# A three-helix minibinder against a yeast pyridoxamine 5'-phosphate oxidase domain protein

The target is a pyridoxamine 5'-phosphate oxidase N-terminal domain-containing protein from Saccharomycetales, and the starting design is a 74-residue helical minibinder.

Target sequence: MPQPEKLPESVTTLLKSTRFIHLATSYEDIPHVSLMNYTYYHKNESDYIIISTPKGTTKYDNMVHNPNVSILIHDWISAKTNSEANDSPASNRRNSLYELLANFNKNEIGRVSVTISGRAEILTHDTEKDDYLFYKSLHLNNSKIDQVQAKNYIEDDDNALILVQIHGCKVTDTDNNVVEY

Starting design: SEFMRIVGENLFVIGLAEQMGNYEIAEELSKLLYRYVEVYEKGRGSKKAEKEMEKLKDKMDKLSFIVVYDLDRQ

Predicted structure:
């Protein structure tokens, strides 16, 4: 029985290297999309995405009612310089960096966009203690945040830890090649 | 490339921080990113440069986490 369990190397490389994902959730035919910090984890033949999100948010309520999620990741770089640079040293540094990116980007070839389908599970300390602690520690380690921030963003009861099991993906590149796995 | 991706991602997060009114994080992240690029260009792949870039990346990743999570709370 063939199992479409293994993600292609291009996808796993991207999941290990990018910083955040675009998470899509829905409830009652109303979609929601948000930018999320995440941690990728591969165990045996299964692939997971770990996120932390505040309880009472739209995405949290959506996942409680509908565990089906979609995730977009990509390695596209935008060198946008049409913002006004009129007020701060941060703005001046940013404009200089955009000019540098524009020079590098002219040599980029083949960009990848990946749409991932998955199923979200809300992890709780009470019923899945060892799993909860394990996935929390992975996400904490990947975040680089200190103990005060870890309490505020991940460990407080106001936050939910979500484990997304990846079911499949669609890979698209700039040459209009599309492959599903 | 990984370098280009990291620079682009952090520029995106700097913009988010500014739009959210978090000018203190935007300023700090901009300084770190500028230094990250300087070390890359001048270090030419040396082990010393790679160690410094790793330290800078860790600091940028921490600030990036904060900005993206704070956006999620809005």
């Amino acid at each position: 029985m063939p199992q479409p369990e293994k993600l292609p190397e291009s996808v796993t490389t991207l999941l290990k290297s990018t910083r955040f994902i675009h998470l899509a959730t829905s409830y009652e035919d109303i979609p929601h999309v948000s930018l999320m910090n995440y941690t990728y984890y591969h165990k045996n033949e299964s692939d997971y995405i770990i996120i932390s999100t505040p309880k009472g948010t739209t995405k949290y309520d959506n996942m409680v009612h509908n565990p089906n999620v979609s995730i977009l990741i990509h390695d596209w770089i935008s060198a946008k310089t049409n913002s006004e640079a009129n007020d701060s040293p941060a703005s001046n540094r940013r404009n200089s960096l955009y000019e540098l990116l524009a020079n590098f980007n002219k040599n980029e070839i083949g960009r990848v966009s990946v749409t991932i389908s998955g199923r979200a599970e809300i992890l709780t300390h009470d019923t899945e203690k060892d799993d909860y602690l394990f996935y929390k520690s992975l996400h904490l380690n990947n975040s680089k945040i200190d103990q005060v921030q870890a309490k505020n963003y991940i460990e407080d009861d106001d936050n939910a830890l979500i484990l997304v099991q990846i079911h499949g993906c669609k890979v698209t590149d700039t040459d209009n090649n599309v492959v599903e796995y | 490339s990984e370098f280009m991706r990291i620079v682009g991602e952090n520029l995106f997060v700097i913009g988010l921080a500014e739009q959210m009114g978090n000018y203190e994080i935007a300023e700090e992240l901009s300084k770190l990113l500028y230094r990250y690029v300087e070390v890359y260009e001048k270090g030419r792949g040396s082990k010393k440069a790679e160690k410094e870039m790793e330290k800078l990346k860790d600091k940028m990743d921490k600030l990036s986490f904060i900005v993206v999570y704070d956006l999620d709370r809005q």

The binder's first two helices lay Phe3, Met4, Val7, Leu11, Leu33 and Val37 along a hydrophobic target helix carrying Leu97, Leu101 and Phe104. Its third helix runs across the target's Leu35, Met36 and Asn37 toward Tyr153. Binder acids pair with the target's Arg19, Lys59, Arg93, Arg94 and Lys144.

All structures and binding outcomes here are computed, and none has been measured. Each mutant is compared with the parent sequence, meaning the best design up to that point.

## I14N and E27V

With I14N and E27V, predicted affinity stays about where it was. In helix 1, Asn14 hydrogen-bonds to the target's Arg94, which isoleucine only grazed. In helix 2, Val27 gives up a salt bridge to the target's Arg93. These changes may cancel, or both may be minor. Neither is kept.

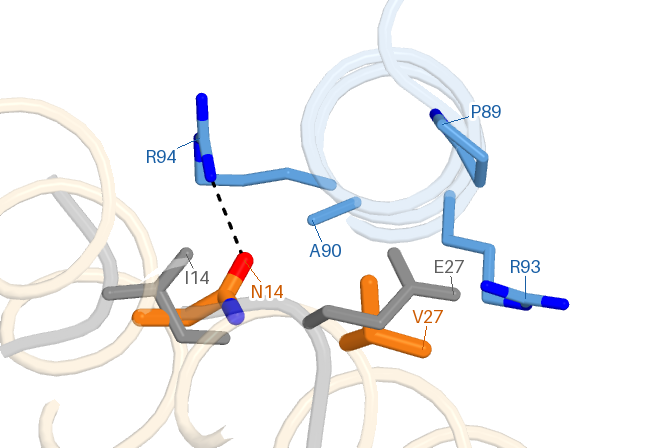
I14N and E27V near the target's Arg93 and Arg94, with old side chains gray, new ones orange and target residues blue. Each close-up shows one of several predicted models, with close polar atoms joined by dashes; a bond that most other predictions lack is treated as absent in the text.

## S64R

After S64R, the binder is predicted to hold the target more loosely than the parent sequence does. Ser64, in helix 3, just brushes the target's Asn37. Arginine hydrogen-bonds to Asn37 and to the backbone of the target's Arg19, but brings its positive charge close to Arg19's. Repulsion, along with contacts lost elsewhere, plausibly outweighs the new bonds. Serine stays.

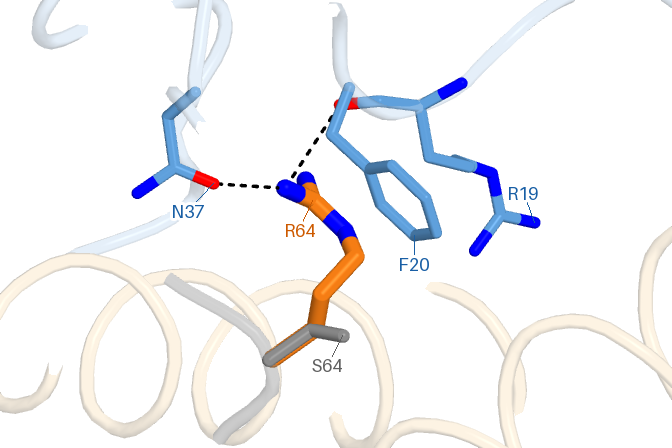
S64R beside the target's Arg19, Phe20 and Asn37.

## Y69E

Mutant Y69E is predicted to enhance affinity. Tyr69, in helix 3, lies against the target's Ser52, Pro54 and Tyr153, hydrogen-bonding to Asn159 and the Tyr153 backbone. Glutamate still touches Tyr153 but bonds to the target's Asn37. The binder's Arg73 loses a bond to the target's Asn152 and takes over the tyrosine's former hydrogen-bond partners. The smaller side chain seems to make room for arginine while adding a polar anchor of its own. This mutant becomes the parent sequence.

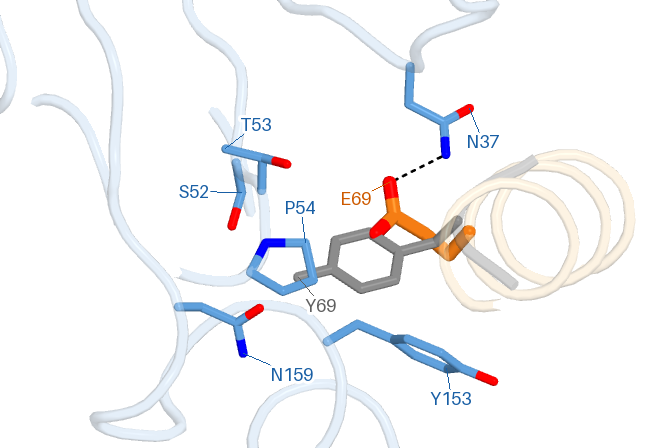
Y69E among the target's Asn37, Pro54, Tyr153 and Asn159.

## R5N and D61W

With R5N and D61W, predicted affinity falls steeply, and the complex cannot be modelled with confidence. In the parent sequence, Arg5 of helix 1 reaches the target's Ser17, Thr18 and Asp75, while Asp61 of helix 3 forms a salt bridge with the target's Arg19. Asparagine shortens that reach, and tryptophan replaces a complementary charge with bulk. Either could be responsible, and both are dropped.

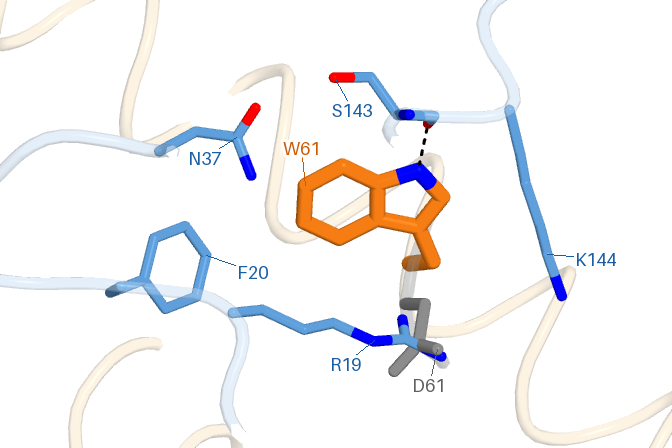
D61W near the target's Arg19, Phe20 and Lys144.

## V68I

After V68I, the modelled hold on the target is about as tight as before. Val68, in helix 3, rests on the target's Phe20, Leu35, Met36 and Asn37. Isoleucine keeps all but Phe20, which also trades the binder's Val13 for Phe12 as a neighbor. The site appears to absorb the extra carbon without benefit, so valine remains.

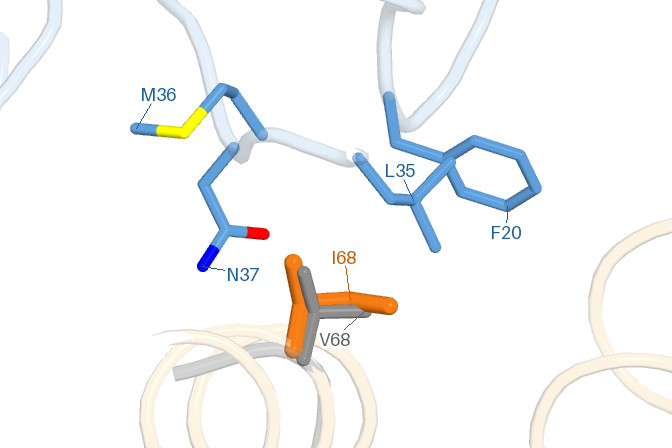
V68I against the target's Phe20, Leu35, Met36 and Asn37.

## E41Q

Mutant E41Q is expected to preserve affinity. Glu41, in helix 2, leans on the target's Phe104, whereas glutamine only skims the target's Leu100. The acid has no salt bridge to lose, which may be why neutralizing it matters little. The parent sequence is unchanged.

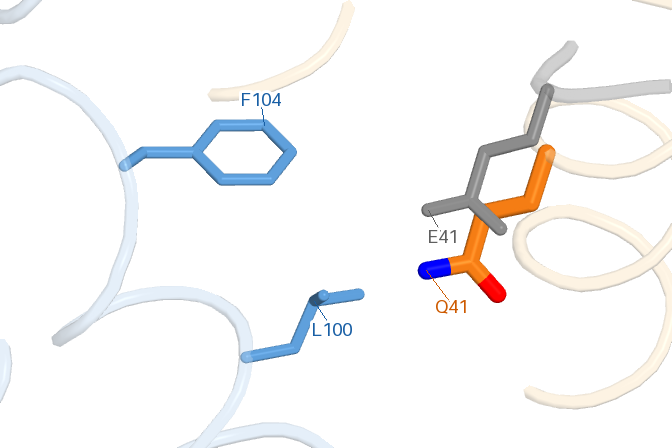
E41Q near the target's Leu100 and Phe104.

## E2L and Y34E

With E2L and Y34E, predicted affinity rises. Glu2, at the start of helix 1, has no lasting target contact, and leucine only brushes the target's Ser17. In helix 2, Tyr34 lies against the target's Leu97, while glutamate forms a salt bridge with the target's Arg93. That pairing is the most visible gain, but the two substitutions arrive together and neither can be credited alone. Both enter the parent sequence.

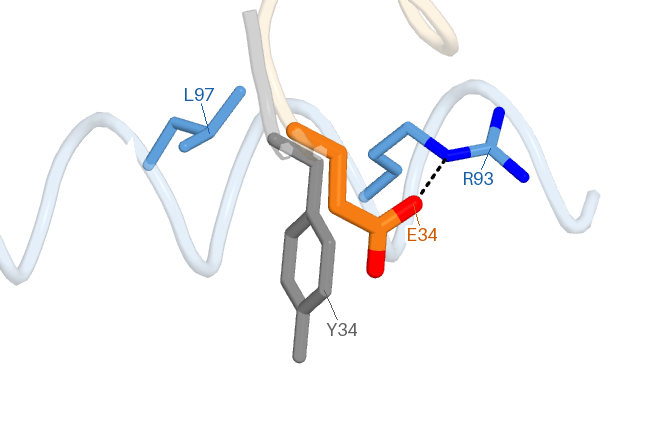
Y34E beside the target's Arg93 and Leu97.

## I66M

After I66M, the binder is computed to hold on about as tightly as the parent sequence. Both side chains reach from helix 3 to the target's Gln149 and Tyr153, suggesting that a branched or a flexible hydrophobe covers this surface equally well. Isoleucine is retained.

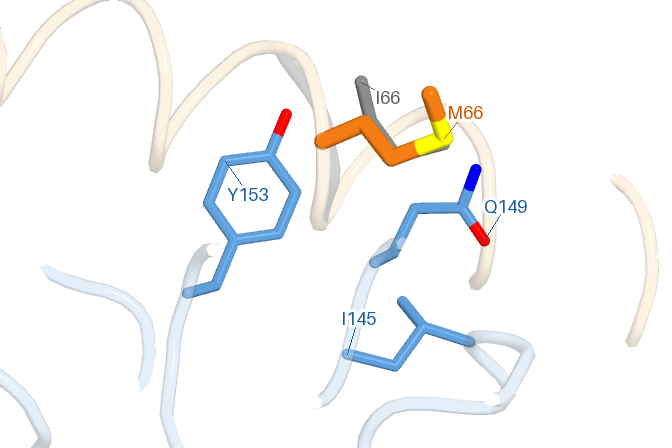
I66M near the target's Ile145, Gln149 and Tyr153.

## E9K and L71P

Mutant E9K with L71P is predicted to lower affinity sharply, and it yields no reliable bound structure. Glu9, in helix 1, lies along the target's Thr18 and Arg19 and hydrogen-bonds to the Arg19 backbone. Lysine would bring positive charge toward that arginine. Leu71 hardly meets the target's Leu35, but proline could distort helix 3 between the interface residues Val68 and Asp72. Either explanation is plausible, and neither substitution is kept.

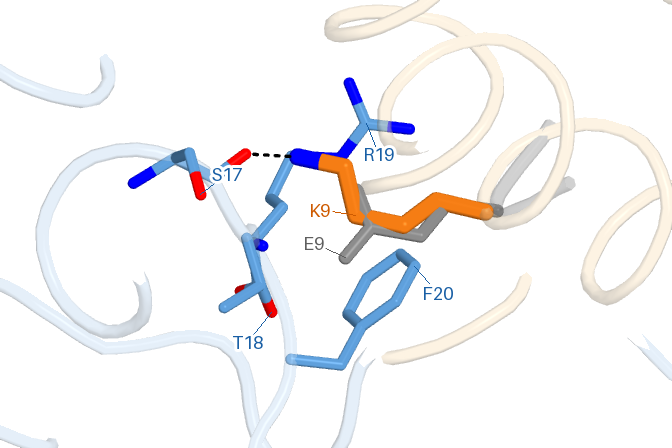
E9K near the target's Ser17, Thr18, Arg19 and Phe20.

## L11Y

With L11Y, computed affinity is essentially level. Leu11, in helix 1, nestles among the target's Arg94, Leu97, Tyr98 and Leu101. Tyrosine keeps those contacts, extends to the target's Ala79 and hydrogen-bonds to the backbone of its Lys80. There seems to be room for a ring, though the contacts do not explain why it earns nothing. Leucine stays.

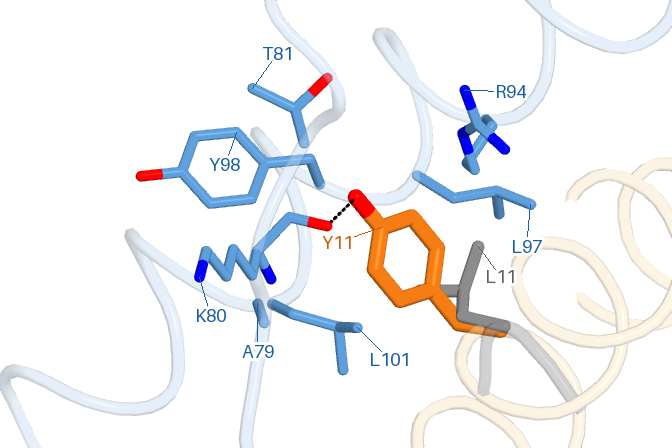
L11Y among the target's Ala79, Lys80, Arg94, Leu97, Tyr98 and Leu101.

## E9H and F65Y

After E9H and F65Y, the predicted hold is far looser than that of the parent sequence. His9 loses the hydrogen bond to the target's Arg19 backbone and scarcely reaches that residue. In helix 3, Tyr65 keeps phenylalanine's contacts with the target's Asn37, Ser143, Ile145 and Tyr153 and adds a hydrogen bond to its His139. Both mutants that replace Glu9 fare badly, which points to that residue, but neither isolates it, and partly burying a hydroxyl at position 65 could also be costly. Both substitutions are discarded.

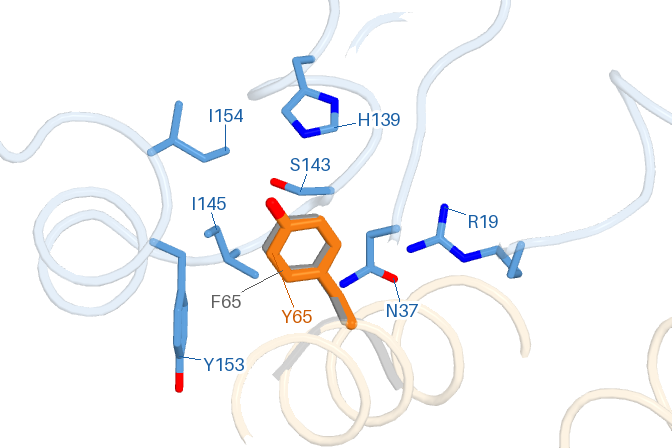
F65Y among the target's Asn37, His139, Ser143, Ile145 and Tyr153.

## R5K and E18R

Mutant R5K with E18R is predicted to leave affinity much the same. Lys5 stays against the target's Ser17 and Thr18 and gains a hydrogen bond to the latter. Further along helix 1, Arg18 turns a salt bridge with the target's Arg94 into a like-charge encounter. That bridge may contribute little, or the lysine may compensate. The parent sequence stands.

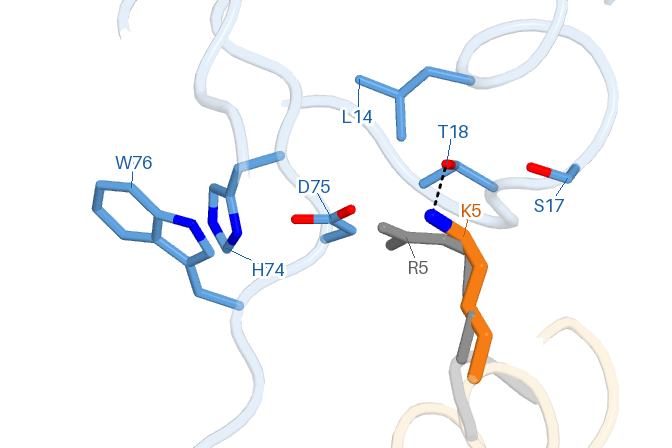
R5K near the target's Ser17, Thr18 and Asp75.

## F12I and E27F

With F12I and E27F, predicted affinity drops. Phe12, in helix 1, touches the target's Leu35, whereas isoleucine meets its Ile77 instead, and the binder's Leu11 slips off the target's Leu101. Phe27 forfeits the salt bridge to the target's Arg93. Since the E27V mutant tolerates losing that bridge, altered packing at position 12 is the likelier cause, although a ring at 27 may carry its own cost. Neither is adopted.

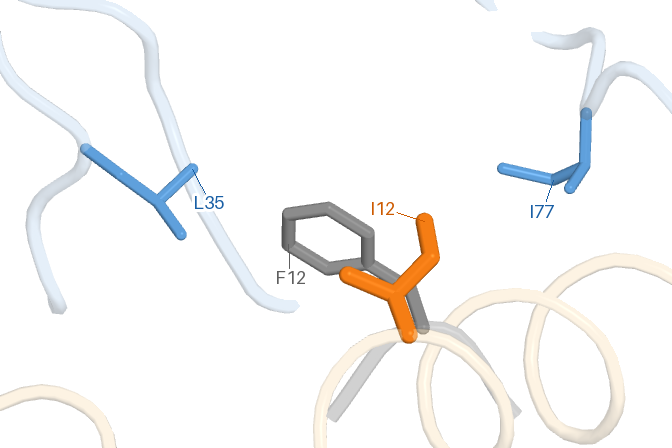
F12I near the target's Leu35 and Ile77.

## E34S

After E34S, the binder is expected to hold on about as well as the parent sequence. Serine loses the salt bridge to the target's Arg93, while the binder's Ser30 picks up a hydrogen bond to that arginine. The bridge thus appears replaceable, and the earlier gain may owe something to removing tyrosine or adding Leu2. Glutamate remains.

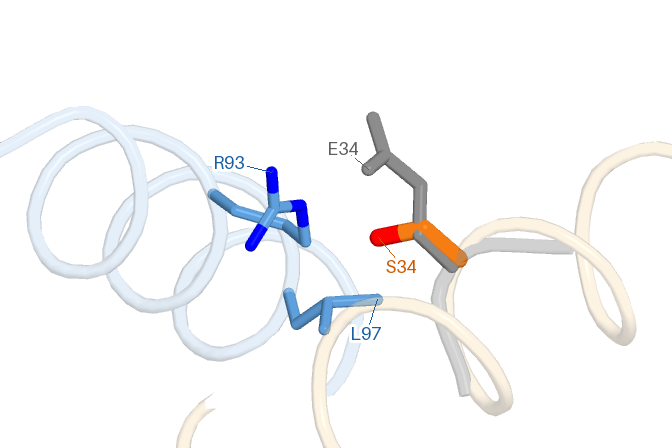
E34S beside the target's Arg93 and Leu97.

## M4K and R73V

Mutant M4K with R73V is predicted to lower affinity. Met4, in helix 1, lies against the target's Phe104, Asn105 and Glu108. Lysine adds a hydrogen bond to Asn105 and a salt bridge to Glu108, but approaches the target's positive Arg111. In helix 3, Val73 abandons arginine's contacts with the target's Pro54, Tyr153 and Asn159. That loss is a likely cause, though charge beside a hydrophobic patch could also hurt. Neither is carried forward.

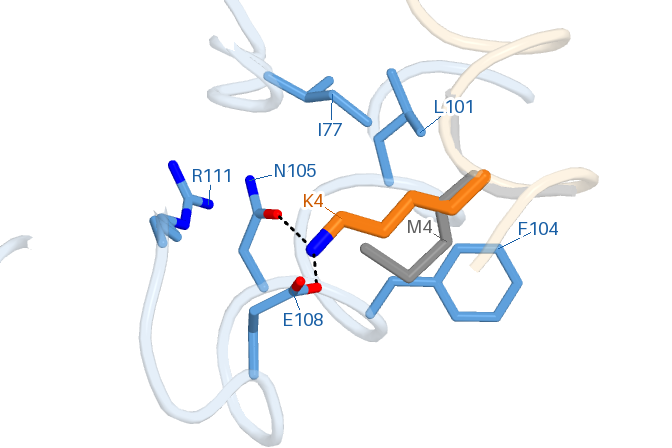
M4K near the target's Phe104, Asn105, Glu108 and Arg111.

## The final design

The best design carries E2L, Y34E and Y69E. It is predicted to bind far better than the starting design, with a confidently modelled interface.

Final sequence: SLFMRIVGENLFVIGLAEQMGNYEIAEELSKLLERYVEVYEKGRGSKKAEKEMEKLKDKMDKLSFIVVEDLDRQ

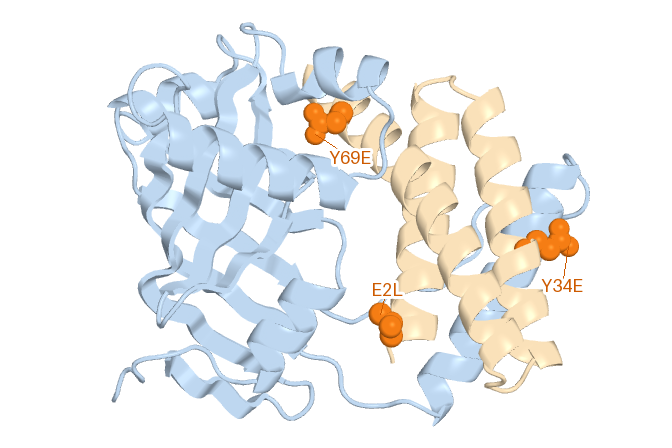
The whole final complex, with the target pale blue, the binder pale orange and side chains that differ from the start as orange spheres.

## What this target wants

The predictions favor hydrophobic coverage of the target's Leu97 to Phe104 helix, supplied by binder residues such as Met4, Leu11, Leu33 and Val37. They also favor keeping Phe12 and a branched hydrophobe at 68 against the target's Leu35, and Phe65 between its Asn37 and Tyr153. Modestly larger side chains at 11, 66 and 68 are tolerated without reward.

The clearest gain is glutamate at binder position 69, bonding to the target's Asn37 while the binder's Arg73 engages Tyr153 and Asn159. Around the target's Arg19, the predictions favor the binder's acidic Glu9 and Asp61, though neither is tested alone, and serine over arginine at 64. Individual salt bridges to the target's Arg93 and Arg94 look more negotiable, and position 34 accepts glutamate or serine.

The changes to avoid are added positive charge or bulk near the target's Arg19, shortening the binder's Arg73 and, more tentatively, proline in helix 3. An extra hydrogen bond alone is no assurance of better predicted binding.